Biochemist: What are the two molecules?

Structural biologist: The target is a CBS domain-containing protein from Actinokineospora, or possibly one domain of it: MTGSGRVCEVMTGQVVGITPDAPVNVALRLMARSAVRHLPVITGERCVGVLHESDLLWHVWASGNDTTPVTQLMRPATPVVGPPTDVRAAAATMAAAVTDVLLVVDEGRLEGILTATDLVRALAG

The starting binder is a nanobody: QVQLVESGGGLVQAGGSLRLSCAASGANRLLEFGTWFRQAPGKEREFVAAVIILSGSTTYLPSVKGRFTISRDNAKNTVYLQMSSLKPEDTAVYYCGGLFLDLSEGAPVKAYWGQGTQVTVSS

Predicted structure:
């Protein structure tokens, strides 16, 4: 059993995204329906941030507000890698940035997202 | 409607253990987030622990970290709080809370609380 060597071979390439003005309850519902814990926030073809399920749940619990626009809750500085990036280098980037998600971008276009779950799944094989 | 029912409270000696349970009943909704809070007489309600149901990610009040463990059983729609090395200052009414998600279009994400269970730790 050989592991994949490049991000493009293991990443989530069919990305479900959401617009910045969408309310948090829509985002949570989309996450549940799509079985994902992260959603890229997209304006046009640009990814402007990433939603994390935990951030959204804590927000609704603490504030009681389930209609807050997701642009207020997103993480805007998610690290980026290219599709040919070595999987070990991508894992190191996740560890260094203390994140479980990276954006995969090629020539300014969002090609996918790489999650810690994608890495575990690839190793399981 | 959704009800959260706590159980497992009681009287225990210092250094002892208790396991609290929080079961959702009447729910046609997905529990996404489970919490425990506590309130001692004359004090404000204090956060104790939380769990993100799908990921299992946990957060704890620093004074209980290492002594208390929050967990969940998704099949039973139940959240637990295992309390060990109990101290008299842990004496309080413990409240379970949760967020429930309805997959219906336009449905709100709603918070629910249980009625509480008494934990008394004697010295």

Numbering runs sequentially along each chain, not by an antibody scheme. All structures and binding effects here are computed predictions, not experimental findings.

Biochemist: How does the nanobody sit?

Structural biologist: It covers a mostly helical site. Its Phe33 and Leu99 lie against a hydrophobic patch formed by the target's Leu57, Trp58, Val60 and Trp61. Binder Thr35, Phe37, Ala111 and Trp113 surround that Trp61, while Phe47, Ala50 and Thr59 meet Trp58. CDR2 reaches the target's Arg37, and the CDR3 backbone hydrogen-bonds to its Arg29, Arg33 and Asp66.

Biochemist: What happens with L101S and A111I, both in CDR3?

Structural biologist: Predicted affinity decreases sharply, so the starting design remains the current lead. Binder Leu101 rests against target Leu28 and Arg29, and Ala111 against target Trp61, but the variant has no reliable pose. Serine may offer too little hydrophobic surface, or isoleucine too much bulk.

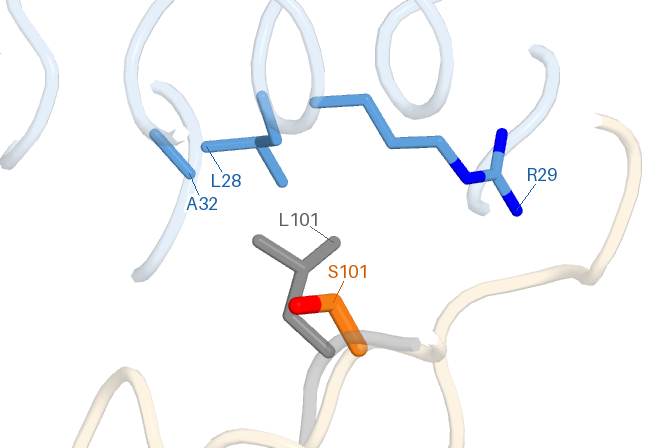
L101S is shown by target Leu28, Arg29 and Ala32, with the old side chain gray, the new one orange and target residues blue. These views use one predicted model apiece and draw its polar contacts as dashes; the text counts only contacts that most of the models share.

Biochemist: And L54Q in CDR2 with E105P in CDR3?

Structural biologist: That pair is predicted to boost binding and becomes the current lead. Binder Leu54 only grazes target Glu53, whereas glutamine hydrogen-bonds to it and lies against target Arg37. Proline gives up the salt bridge from binder Glu105 to target Arg33. An amide plausibly suits the charged surroundings, though the gain belongs to the pair.

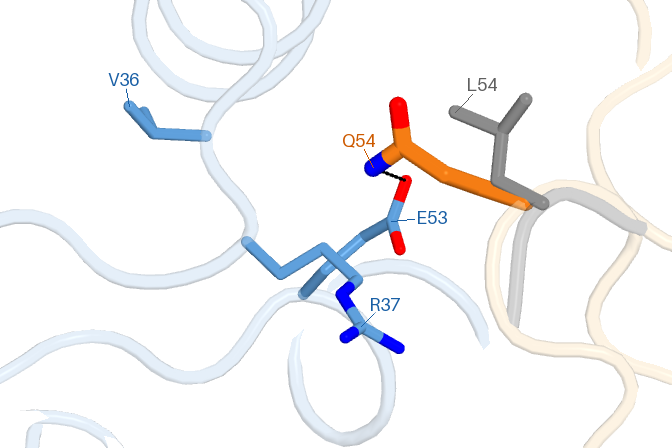
L54Q appears with target Val36, Arg37 and Glu53.

Biochemist: What about T59I with P105Q?

Structural biologist: This step is computed to be unfavorable. Binder Thr59 and Pro105 lightly touch target Trp58 and Arg33 respectively, and neither replacement keeps a steady contact. Binder Gln54 also trades its hydrogen bond to target Glu53 for simple packing, which may contribute.

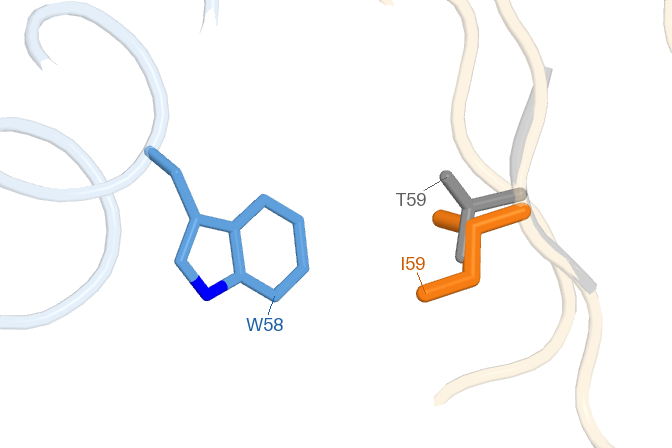
T59I is drawn beside target Trp58.

Biochemist: Suppose the current lead takes Q54M and L101D.

Structural biologist: They are predicted to be severely damaging, and no dependable pose emerges. Methionine cannot reproduce glutamine's hydrogen bond to target Glu53, and aspartate puts a charge where leucine packs against target Leu28 and Arg29. Either could be costly.

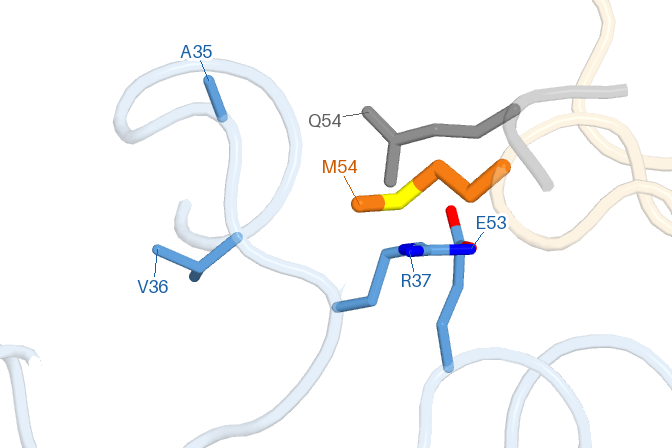
Q54M, overlaid on the earlier design's pose, is shown with target Val36, Arg37 and Glu53.

Biochemist: How do Q54W and L103Q fare?

Structural biologist: Predicted affinity decreases. Tryptophan still meets target Arg37 but lacks the hydrogen bond to Glu53, and binder Ser55 slips off that arginine. In CDR3, Gln103 merely brushes the target, without the backbone hydrogen bond Leu103 makes to target Arg33. Losing these polar links may explain the decline.

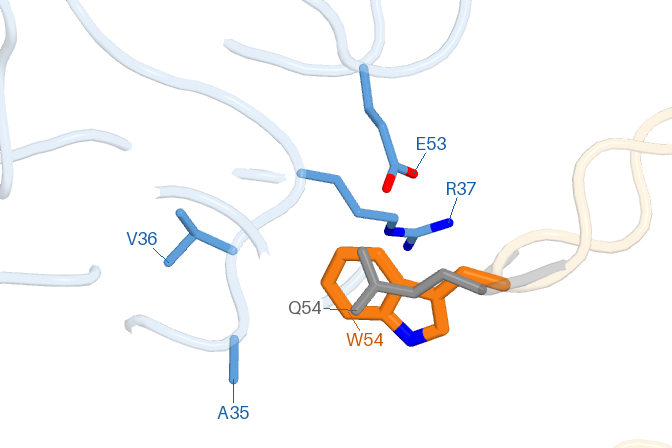
Q54W is pictured near target Val36, Arg37 and Glu53.

Biochemist: What do G97W and A107L do in CDR3?

Structural biologist: They are predicted to diminish binding greatly, leaving the pose uncertain. Binder Gly97 sits just within reach of target Trp61, and Ala107 hydrogen-bonds through its backbone to target Arg29. Replacing glycine with a large ring system could crowd the packing around Trp61, although this pair cannot establish that.

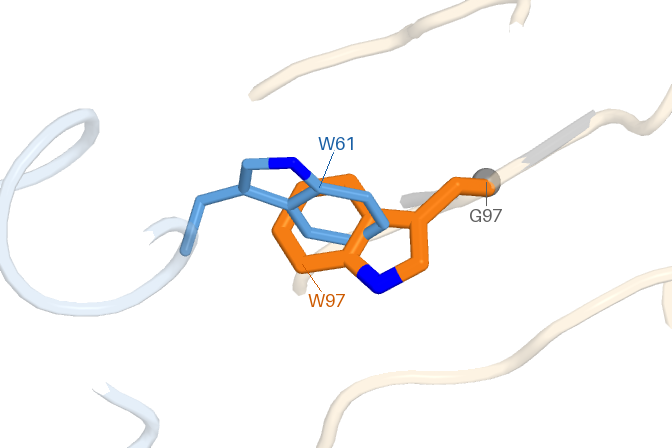
G97W is superimposed on the earlier design's pose beside target Trp61.

Biochemist: And G97F together with L101D?

Structural biologist: The combination is computed to be strongly unfavorable, again without a trustworthy pose. Phenylalanine adds bulk near target Trp61, and aspartate removes the hydrophobic contact with target Leu28. Any attraction to the neighboring Arg29 seems insufficient to compensate.

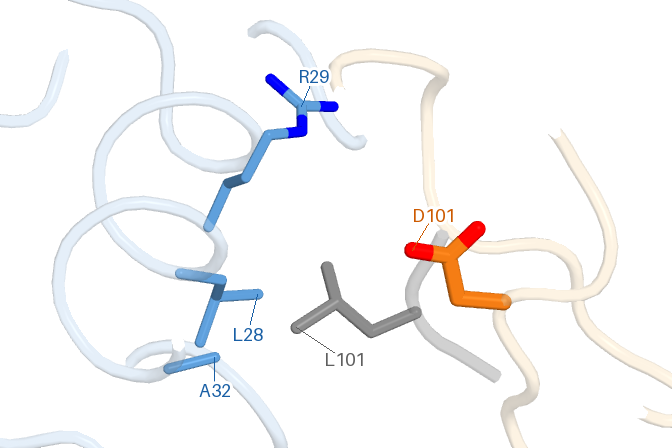
L101D, placed on the earlier design's pose, appears with target Leu28, Arg29 and Ala32.

Biochemist: What comes of E32L in CDR1 with S104T in CDR3?

Structural biologist: Predicted affinity increases, and both substitutions join the current lead. Binder Glu32 packs against target Leu57 but sits near the like-charged Glu53. Leucine removes that charge, keeps the contact and adds target Leu28. Thr104 retains serine's backbone hydrogen bond to target Arg29. Binder Leu101 lets go of target Leu28, and Val109 of target Val60. Relieved repulsion and hydrophobic packing are a plausible explanation, but E32L is not tested alone.

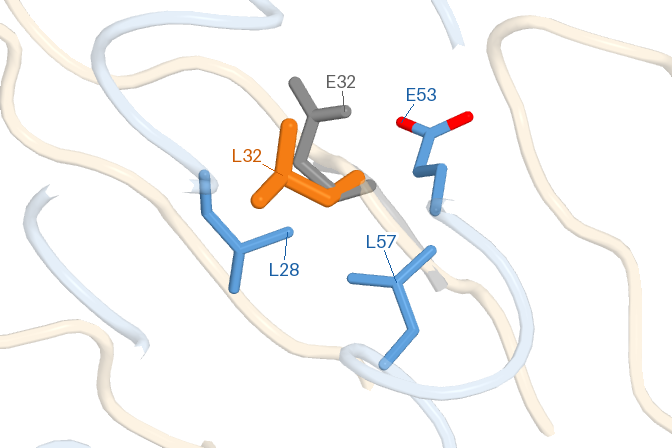
E32L is shown among target Leu28, Glu53 and Leu57.

Biochemist: How about F33E and T35E in CDR1?

Structural biologist: Predicted affinity decreases steeply, and the variant cannot be placed with confidence. Binder Phe33 spans target Leu57, Trp58 and Trp61, with Thr35 also against Trp61. Glutamates there would probably have to shed water with no charged partner in return.

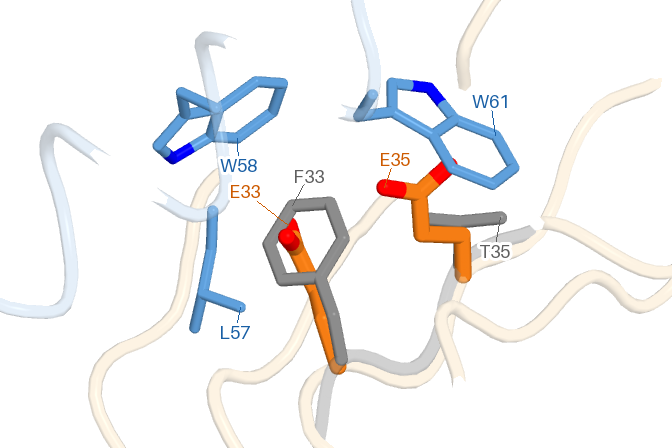
F33E and T35E are laid onto the earlier design's pose by target Leu57, Trp58 and Trp61.

Biochemist: What follows from Q54R with L99N?

Structural biologist: This step is predicted to be highly damaging. Like glutamine in the current lead, binder Arg54 hydrogen-bonds to the backbone of target Val36. It forms a salt bridge with target Glu53 but approaches the positive Arg37. Meanwhile Asn99 loses leucine's hold on target Leu57, Val60 and Trp61, and the surrounding packing rearranges. A small polar residue seems ill-suited to that patch.

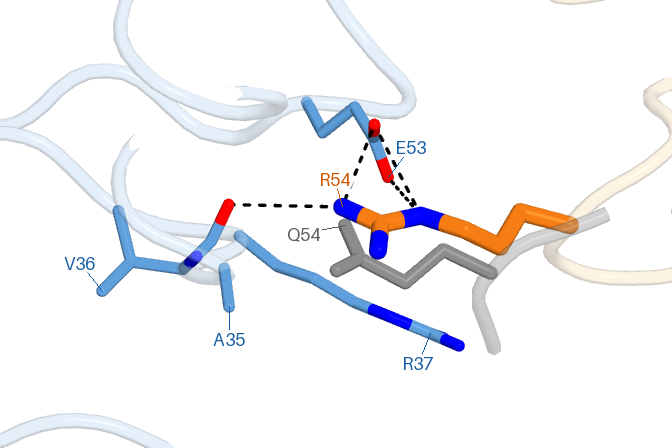
Q54R is drawn with target Val36, Arg37 and Glu53.

Biochemist: And T59Y with P105E?

Structural biologist: They are predicted to be tolerated, with no clear gain, so the current lead stays. Tyrosine packs against target Trp58, as threonine does in this design. Glutamate only skims target Arg29 and Arg33, without restoring the original salt bridge.

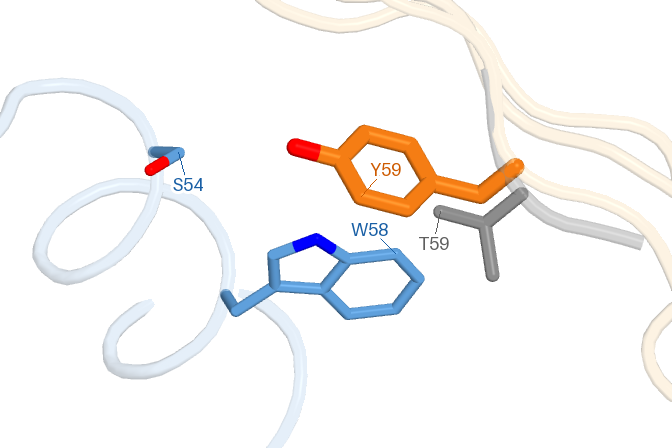
T59Y appears beside target Ser54 and Trp58.

Biochemist: What is the effect of L101I and A107Y?

Structural biologist: Predicted affinity is essentially unchanged, and neither is kept. Isoleucine retains the contact with target Arg29 and picks up target Leu28, which binder Leu32 releases. Tyr107 preserves the backbone hydrogen bond to that arginine. Position 101 thus seems to accept another aliphatic residue, and 107 has room for bulk.

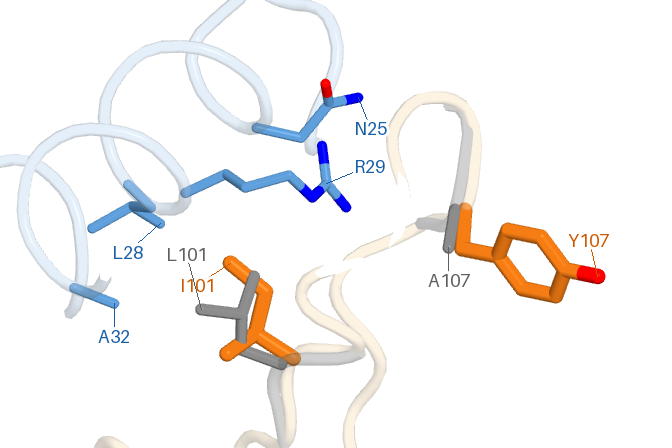
L101I and A107Y are shown with target Asn25, Leu28, Arg29 and Ala32.

Biochemist: What about G106S and A107S?

Structural biologist: These are computed to be neutral and are not carried forward. Binder residue 106 still just brushes target Arg29, and 107 still hydrogen-bonds to it. That bond uses the binder's backbone, which may be why the side chain matters little.

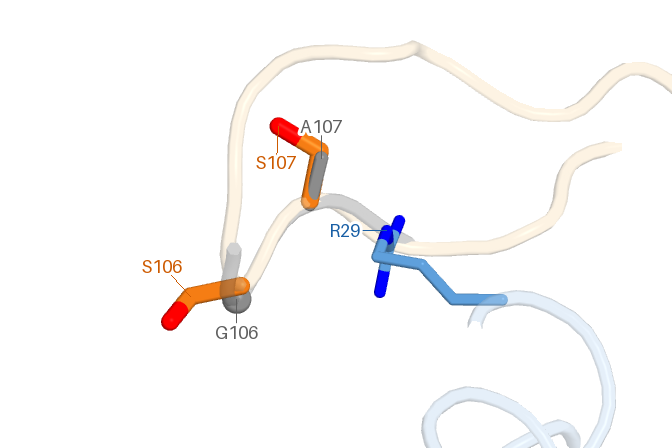
G106S and A107S are pictured near target Arg29.

Biochemist: How does Q54R do alongside P108R?

Structural biologist: The pair is predicted to be tolerated, leaving the current lead in place. Arg54 keeps the bond to target Val36, adds one to the backbone of target Met31 and forms a salt bridge with Glu53. Arg108 turns proline's faint contact with target Asp66 into a salt bridge. Perhaps offsetting this, binder Leu32 loses target Leu28, and Phe33 loses target Leu57. This result points toward L99N as the earlier liability.

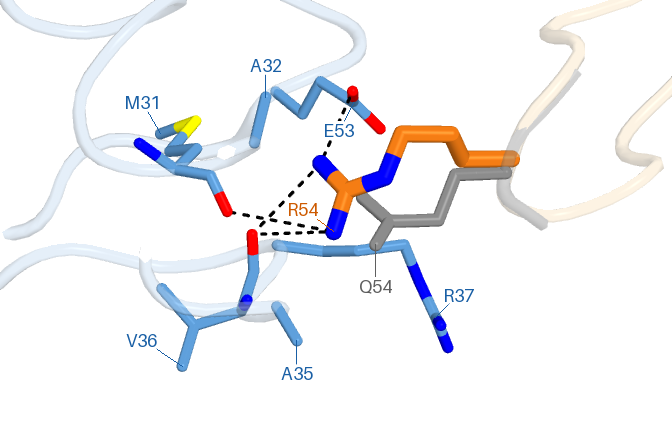
Q54R is shown with target Met31, Val36, Arg37 and Glu53.

Biochemist: And T35Y with L103H?

Structural biologist: They are predicted to diminish binding. Tyrosine still meets target Trp61, but binder Ala111 and Trp113 no longer do, suggesting crowding. Histidine keeps the backbone hydrogen bond to target Arg33 without leucine's packing against it, and binder Val109 loses contact with target Leu28.

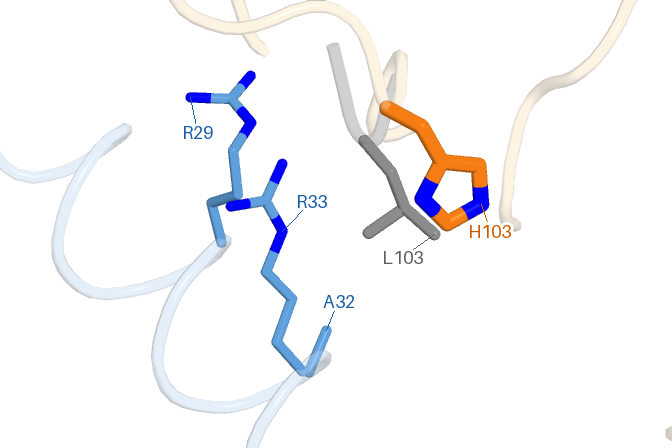
L103H is drawn by target Arg29, Ala32 and Arg33.

Biochemist: What happens when G97W is paired with A107D?

Structural biologist: Predicted affinity decreases dramatically. Asp107 preserves the backbone hydrogen bond to target Arg29. Trp97 packs against target Trp61 far more than glycine does, and binder Phe47 joins it. However, binder Thr35 loses that tryptophan, Leu99 loses target Leu57, and Leu32 loses target Leu28. Since 107 accepts tyrosine and serine, bulk at 97 is the likelier cause.

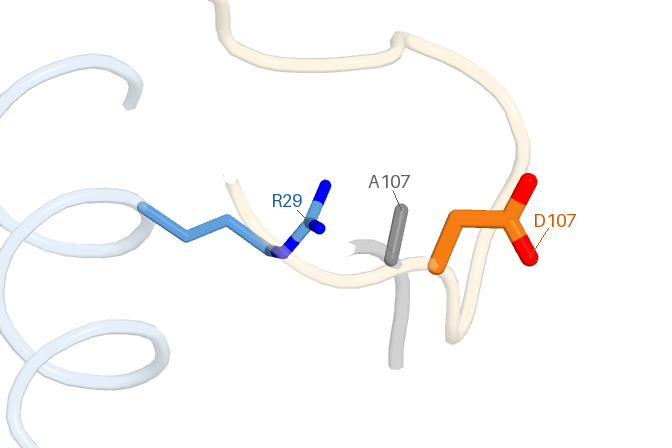
A107D appears next to target Arg29.

Biochemist: And L99Y with P108R?

Structural biologist: This step is computed to be very unfavorable. Arg108 again forms its salt bridge with target Asp66, and touches Thr67. Tyr99 keeps target Trp61 but loses Leu57 and Val60, while binder Phe33 and Phe47 come off target Trp58. Because P108R is tolerated in another pairing, the tyrosine probably fits poorly.

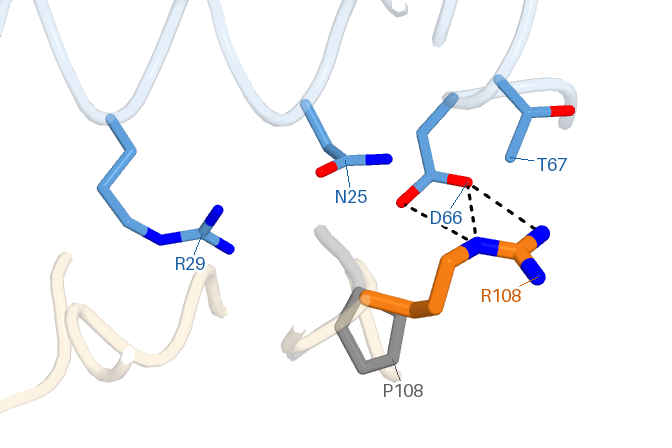
P108R is shown with target Asn25, Arg29, Asp66 and Thr67.

Biochemist: Which design comes out best overall?

Structural biologist: The one carrying E32L, L54Q, S104T and E105P, which has a confidently modelled interface and higher predicted affinity than the start: QVQLVESGGGLVQAGGSLRLSCAASGANRLLLFGTWFRQAPGKEREFVAAVIIQSGSTTYLPSVKGRFTISRDNAKNTVYLQMSSLKPEDTAVYYCGGLFLDLTPGAPVKAYWGQGTQVTVSS

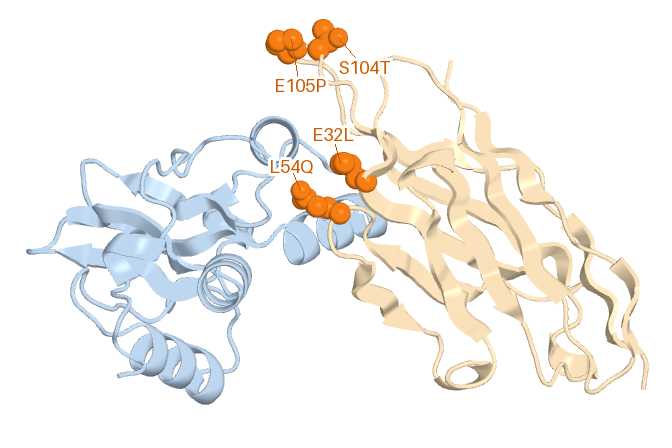
The final complex is shown with the target pale blue, the binder pale orange and side chains differing from the start as orange spheres.

Biochemist: So what does this target want from a binder?

Structural biologist: The predictions favor closely fitted hydrophobic packing over its Leu57, Trp58, Val60 and Trp61. On the binder, that means an aromatic Phe33, an aliphatic Leu99, and small residues at 35, 97 and 111. They also favor leucine over an acid at binder position 32, leucine or isoleucine at 101, and leucine at 103. Binder position 54 suits glutamine or arginine, which can bond to target Glu53 and the Val36 backbone.

The CDR3 backbone should keep its hydrogen bonds to target Arg29, Arg33 and Asp66, while side chains at binder positions 105 to 108 have more latitude. Added salt bridges bring no clear predicted gain. Because substitutions come in pairs, individual preferences remain inferences, but the predictions argue against charges on the hydrophobic patch, small polar residues at 99 or 101, and extra aromatic bulk around target Trp61.